A phenylalanine on the extended N-terminal strand of the target, a head decoration protein, is the landmark of this site. In the starting design, a 93-residue minibinder, side chains from both a strand and a helix gathered around its ring. All structures and binding changes described here were computed, not measured at the bench.

Target sequence: MTSKETFTHYQPLGNSDPAHTATAPGGLSAKAPAMTPLMLDTSSRKLVAWDGTTDGAAVGILAVAADQTSTTLTFYKSGTFRYEDVLWPEAASDETKKRTAFAGTAISIV

Starting binder: GPPEYELSYEDGKMELVLYDENGNELVIYFKDQEDVQLDPEKHQIIFELKDGSKRIFPLSPGETKEQMIQFAAELQYRMIRFKRRIEKELAAQ

Modelled complex:
């Protein structure tokens, strides 16, 4: 099998399914890859990985990989993302819970 | 046009090829790559490899921090989507 996708220009805003990013203080306890769901830690007011179990807590999706030394996280605050492209935490076992994790935010899971 | 990049799969090899403003290539194999990072102060995308080494792709000095962030985010998203699509297609045989 052979597959190729070519992107013909070098512009940050050039995709057909735009998502908007923001930055906020980071409180990661370990390395997290891009597409990790994020929640706000209510005591520190910093973004951490979504635990997969607290309903309604997901507020964003990590846009650039980061770790416990990252004082600022870059995350998607809006956009439409495929369910299979998101790196759901292992604790999140219920597909319906994951598909509705961002309900009420500007993020849609399809 | 500015530099382009490609994502490709052939014969078990999945790779990203980036082209800088001068047409120079940087090739990153997905199997070797651990993380994609951005250093906005140095205008660099940093590919952290599983063996601990790093490969650097220069971004234009004229780009704003916001433009560089958007590029890094889109690149990572497209790499993730491409890898998952290929893995799904291979699993379906």
């Amino acid at each position: 099998m052979t597959s190729k996708e070519t992107f013909t220009h070098y512009q940050p805003l050039g995709n057909s399914d735009p998502a908007h990013t923001a930055t906020a203080p980071g409180g990661l306890s370990a390395k997290a890859p891009a597409m990790t769901p994020l929640m706000l830690d209510t005591s520190s007011r910093k973004l951490v990985a979504w635990d997969g179990t607290t309903d309604g807590a997901a507020v964003g999706i990590l846009a650039v990989a980061a770790d416990q030394t990252s004082t600022t996280l870059t995350f998607y605050k809006s956009g439409t993302f495929r369910y299979e492209d998101v790196l759901w935490p292992e604790a999140a076992s219920d597909e319906t819970k994951k598909r509705t994790a961002f309900a009420g935010t500007a993020i849609s899971i399809v | 046009g500015p530099p382009e990049y490609e994502l490709s799969y052939e014969d078990g090899k999945m790779e990203l090829v980036l082209y800088d403003e001068n047409g120079n290539e940087l090739v990153i194999y997905f199997k070797d790559q651990e993380d994609v990072q951005l250093d906005p102060e140095k205008h660099q995308i940093i590919f952290e490899l599983k063996d601990g080494s790093k490969r650097i792709f220069p971004l234009s000095p004229g780009e704003t921090k916001e433009q560089m962030i958007q590029f890094a985010a889109e690149l990572q998203y497209r790499m993730i989507r491409f890898k998952r699509r290929i893995e799904k297609e291979l699993a379906a045989q």

The binder's first strand paired with the target's, its Tyr5, Leu7 and Tyr9 making backbone hydrogen bonds to target Phe7, Glu5 and Ser3, respectively. Its helix lay across target Ala34, Met35 and Ala63 and presented arginines to target Glu5 and Asp85. Its fourth strand reached target Lys31 and Ala65.

Round 1 introduced S8Q/I80Y/I86W, with a predicted effect unfavorable for binding. Binder Ser8 had rested on target Lys4, Ile80 on target Ala34 and Met35, and Ile86 on target Met1. The variant could not be placed reliably. The aromatic rings may have been too bulky, but no single substitution can be blamed.

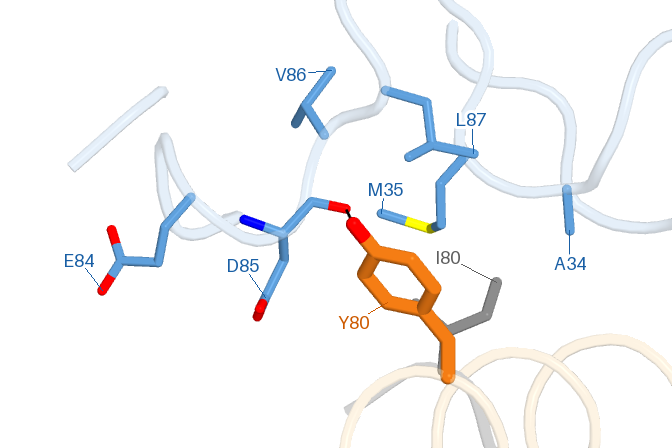
Binder I80Y, with the old side chain in gray, the new one in orange, and target residues including Ala34, Met35 and Leu87 in blue. Dashes in these pictures mark polar contacts in a single prediction; the description keeps to bonds found in a majority of the models.

The Y77V variant of round 2 was expected to bind about as well as the starting design. Valine kept the helix against target Met35 and Asp85 and exchanged target Phe81 for Leu13, suggesting that a smaller hydrophobic group could serve here. It was not retained.

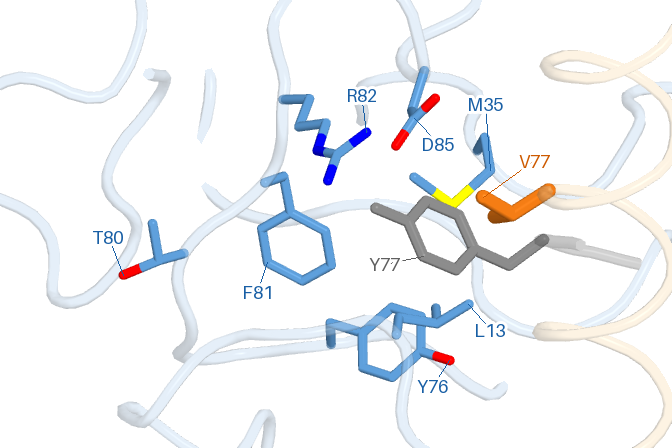
Binder Y77V among target Leu13, Met35, Phe81 and Asp85.

Carrying K88Y in round 3, the binder was essentially unchanged in predicted binding. Neither side chain made a lasting contact with the target from this helix position, and the lysine stayed.

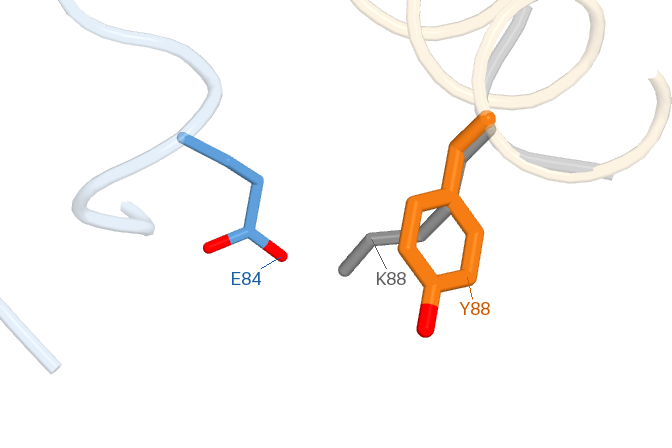
Binder K88Y beside target Glu84.

Swapped into the starting design in round 4, L7H/S60F did not appreciably alter modelled binding and was set aside. Histidine preserved leucine's backbone pairing with target Glu5 and its contact with target Phe7, while binder loop position 60 engaged the target in neither form.

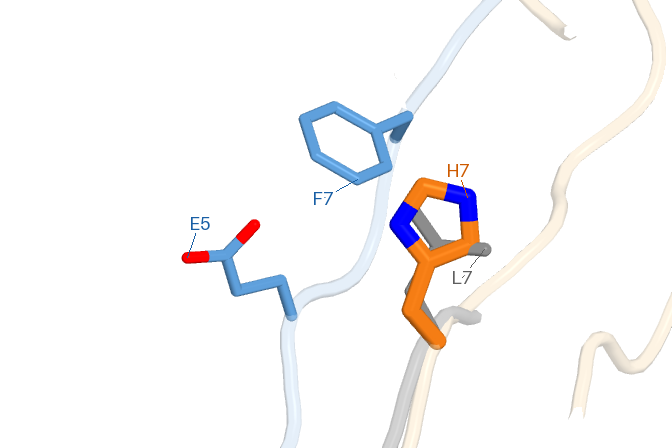
Binder L7H with target Glu5 and Phe7.

In round 5, the computed effect of L7K/E74S was unfavorable. Binder Leu7 had lain against target Phe7, and helix residue Glu74 against target Pro12. No dependable arrangement of the new complex emerged. A charged lysine may be a poor neighbor for the ring, although the serine could equally be responsible.

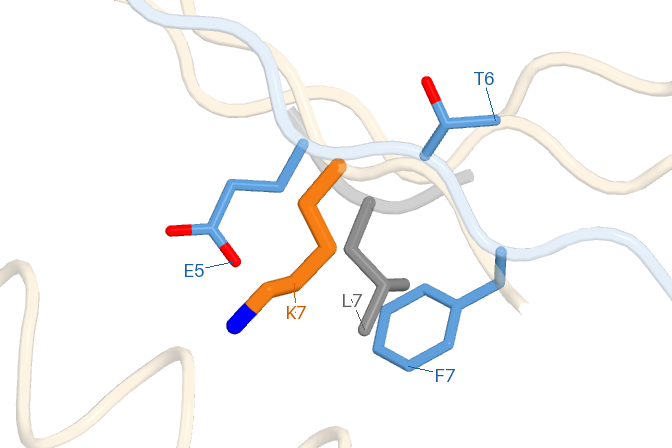
Binder L7K opposite target Glu5, Thr6 and Phe7.

Round 6's Y5N/Q67E variant was predicted to bind about as tightly as the starting design and was not kept. Binder Asn5 still paired with and touched target Phe7, which makes sense because backbone hydrogen bonds need no aromatic side chain. On the binder helix, Glu67 only grazed target Tyr10.

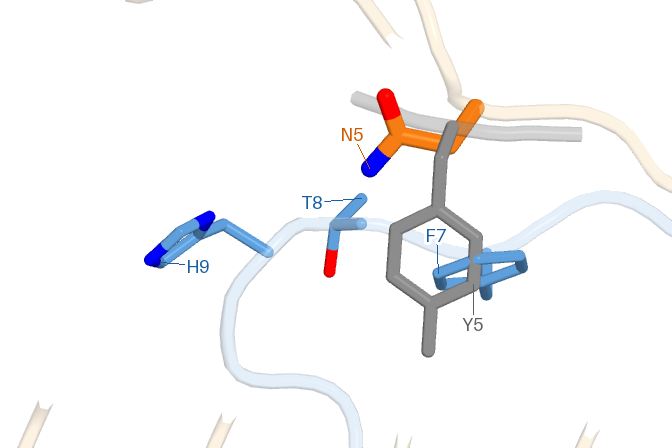
Binder Y5N alongside target Phe7, Thr8 and His9.

With E4Q/Q76L/Y77V in round 7, the binder was impaired in predicted binding. The original residues had contacted target Thr8, Ala34 and the Met35 patch, respectively, and the new placement was too uncertain to interpret. Since Y77V alone was tolerated, the fault probably lay with the other substitutions or the combination.

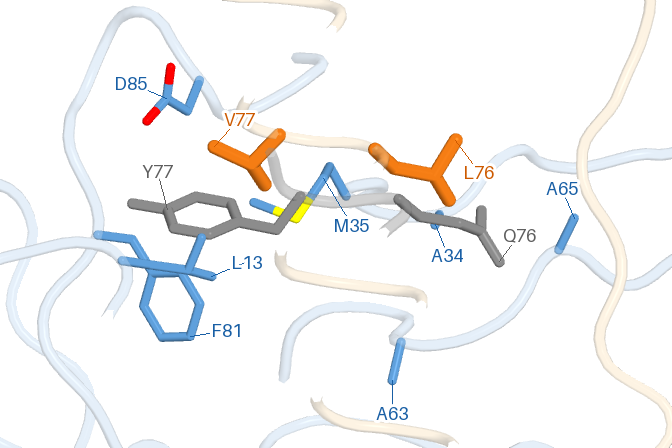
Binder Y77V and Q76L near target Ala34, Met35, Ala63 and Asp85.

Introduced alone in round 8, Y5F boosted modelled binding, and this variant became the best design so far. Binder Phe5 kept the backbone bond and packing with target Phe7. Elsewhere, binder Glu48 gained a salt bridge to target Lys31, and binder Ala73 lost contact with target Tyr76. A ring without a hydroxyl may suit this nonpolar neighbor, but the unchanged local contacts do not explain the gain.

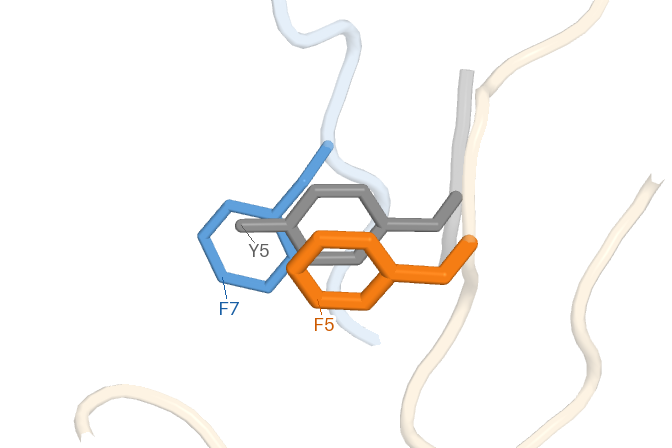
Binder Y5F next to target Phe7.

Round 9 added R78N/F82Y, which was computed to be favorable and was carried forward. Binder Asn78 touched target Phe7 as the arginine had. Binder Tyr82 stayed against target Glu5 and now hydrogen-bonded to both the backbone and side chain of target Ser3. Binder Arg81 also moved its salt bridge from target Asp85 to Glu5, leaving the like charge of target Arg82. The new hydroxyl is an attractive explanation, though the substitutions were never tested apart.

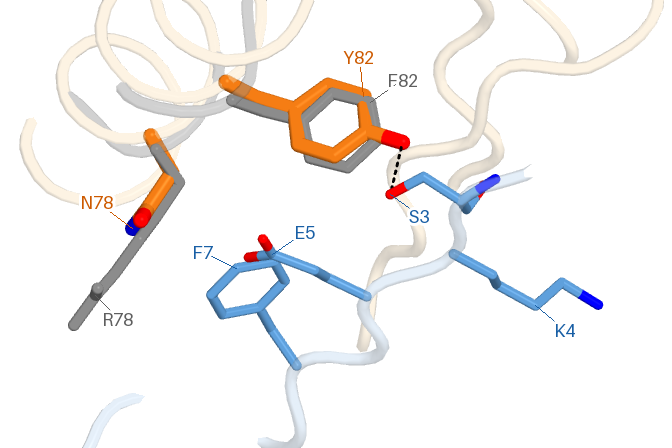
Binder F82Y and R78N with target Ser3, Lys4, Glu5 and Phe7.

The Q76S/K88R variant of round 10 was expected to bind more tightly than the best design so far, and replaced it. Binder Gln76 had by then been touching target Ala34 and Val64 and bonding to the Ala65 backbone, whereas serine merely brushed target Ala34 and Ala63. Binder Gln37 regained its bond to that backbone, and binder Arg88 reached target Glu84, which lysine had not. The small serine may have let the fourth strand settle, or the arginine may have supplied the gain.

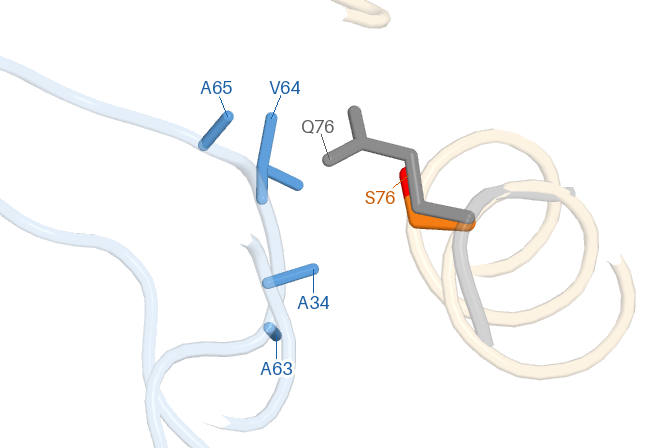
Binder Q76S facing target Ala34, Ala63, Val64 and Ala65.

Bearing Q37W in round 11, the binder was about level with the best design so far in predicted binding, so glutamine stayed. Tryptophan spread over target Lys31 and Ala65 through Asp67, and binder Val36 paired with the target Ala65 backbone. Losing glutamine's hydrogen bond and the bridge from binder Arg81 to target Glu5 may have offset these gains.

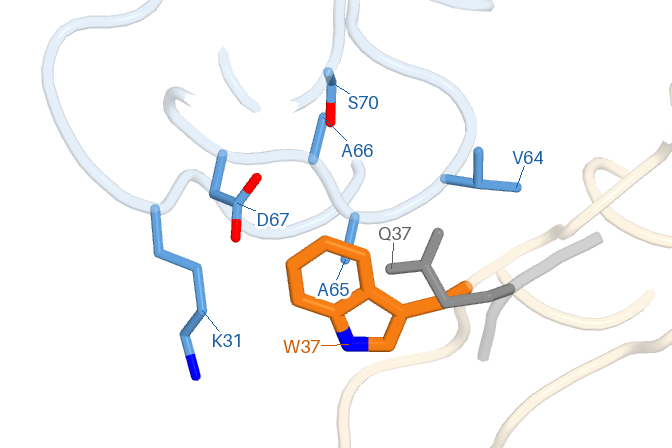
Binder Q37W by target Lys31, Ala65, Ala66 and Asp67.

Placed in the best design so far in round 12, R81K impaired computed binding and was dropped. Lysine still touched target Asp85 but made no salt bridge to target Glu5, and binder Tyr77 lost its hydrogen bond to that aspartate. Positive charge alone seemed insufficient; arginine's longer reach and broad guanidinium group probably mattered.

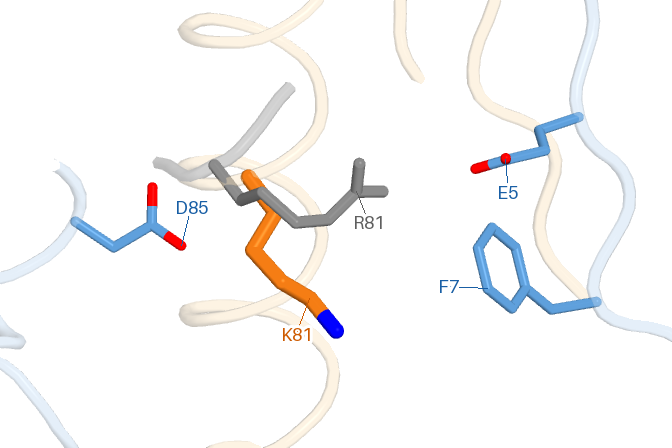
Binder R81K with target Glu5, Phe7 and Asp85.

Round 13 brought Y9F/D35L/Q37M, predicted to favor binding, and all three were kept. Binder Phe9 preserved tyrosine's contacts with target Met1 and Ser3. On the fourth strand, Leu35 gave up a salt bridge to target Lys31 but extended its packing to target Pro33, while Met37 traded a hydrogen bond for packing against target Ala65 and Ala66. Nonpolar side chains plausibly suit these alanine and proline surfaces, though the credit cannot be apportioned.

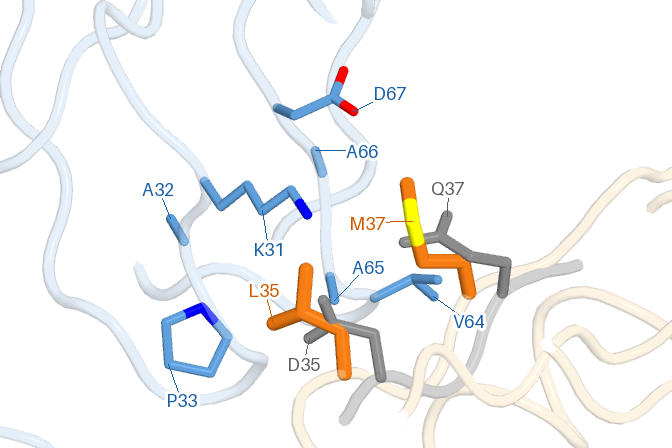
Binder D35L and Q37M beside target Lys31, Pro33, Ala65 and Ala66.

Round 14's I80V variant was predicted to hold the target more tightly than the best design so far and was adopted. Valine let go of target Ala34 but stayed on target Met35 and Leu87, and binder Arg81 recovered its bridge to target Glu5. Trimming one carbon may have let the helix seat more comfortably.

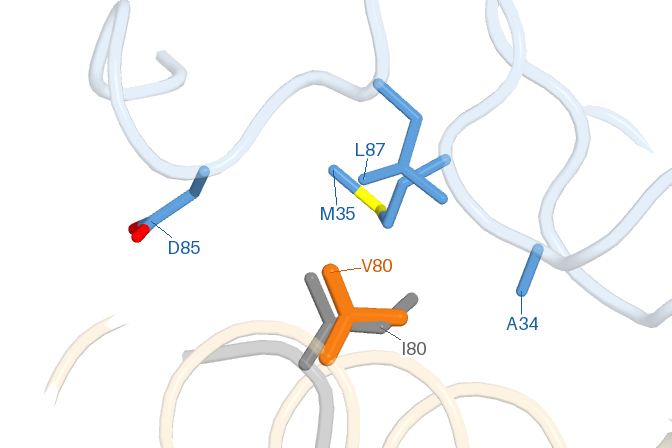
Binder I80V among target Ala34, Met35, Asp85 and Leu87.

Carrying F71S in round 15, the binder showed little change in modelled binding, and phenylalanine remained. Serine gave up the helix's contact with target His9 at this position, suggesting that it contributed little.

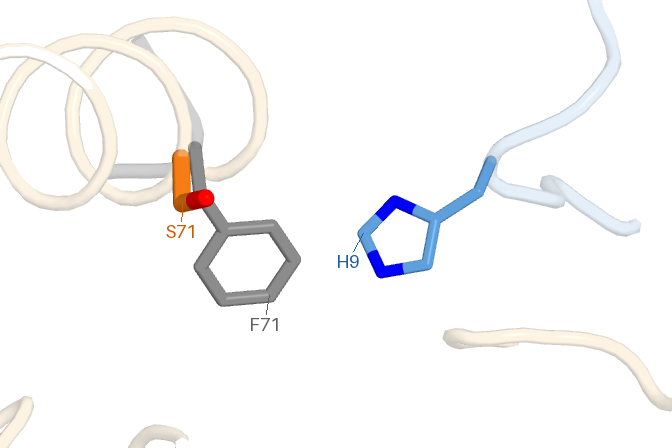
Binder F71S near target His9.

Swapped into the best design so far in round 16, E4I/L7R weakened predicted binding and was discarded. Binder Ile4 touched target Thr8 as glutamate had. Binder Arg7 kept leucine's contacts and added a salt bridge to target Glu5, but binder Arg81 lost its own. Binder Tyr82 also lost its bond to the target Ser3 backbone, and binder Phe9 came off target Met1. The new arginine may have competed for an acid that already had partners, although it was not tested alone.

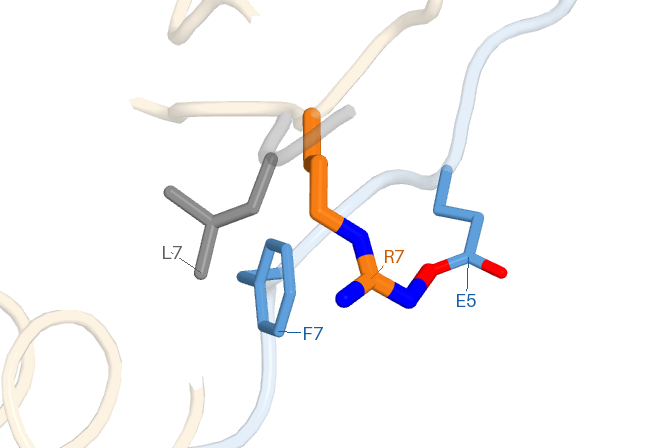
Binder L7R opposite target Glu5 and Phe7.

The overall best was the design from round 14, carrying Y5F/Y9F/D35L/Q37M/Q76S/R78N/I80V/F82Y/K88R. It was predicted to bind far better than the starting design, through a confidently modelled interface.

Final binder: GPPEFELSFEDGKMELVLYDENGNELVIYFKDQELVMLDPEKHQIIFELKDGSKRIFPLSPGETKEQMIQFAAELSYNMVRYKRRIERELAAQ

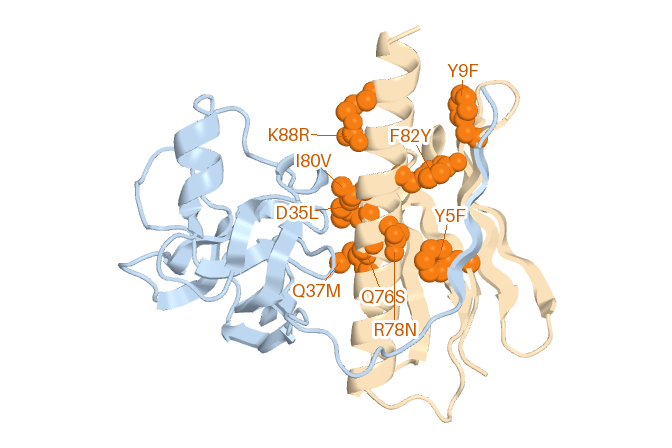
The whole final complex, with the target in pale blue, the binder in pale orange and side chains that differ from the start as orange spheres.

The predictions favor a binder that pairs a strand with the target's N-terminal strand through positions 5, 7 and 9, with phenylalanine at 5 and leucine (or a tolerated histidine) at 7 against target Phe7. On the binder helix, they favor a compact valine at 80 over target Met35 and Leu87, and arginine at 81 joining binder Arg85 at target Glu5, while 77 accepts tyrosine or valine. With less certainty, because these arrived in groups, they favor tyrosine at 82 for hydrogen bonds to target Ser3, asparagine at 78, a small serine at 76, arginine at 88, and nonpolar residues at 35 and 37 against the target's Pro33 and Ala65 loops. They argue against lysine at binder position 81 and, on the evidence of combined substitutions only, against a positive charge at 7 or bulky aromatics at 80 and 86.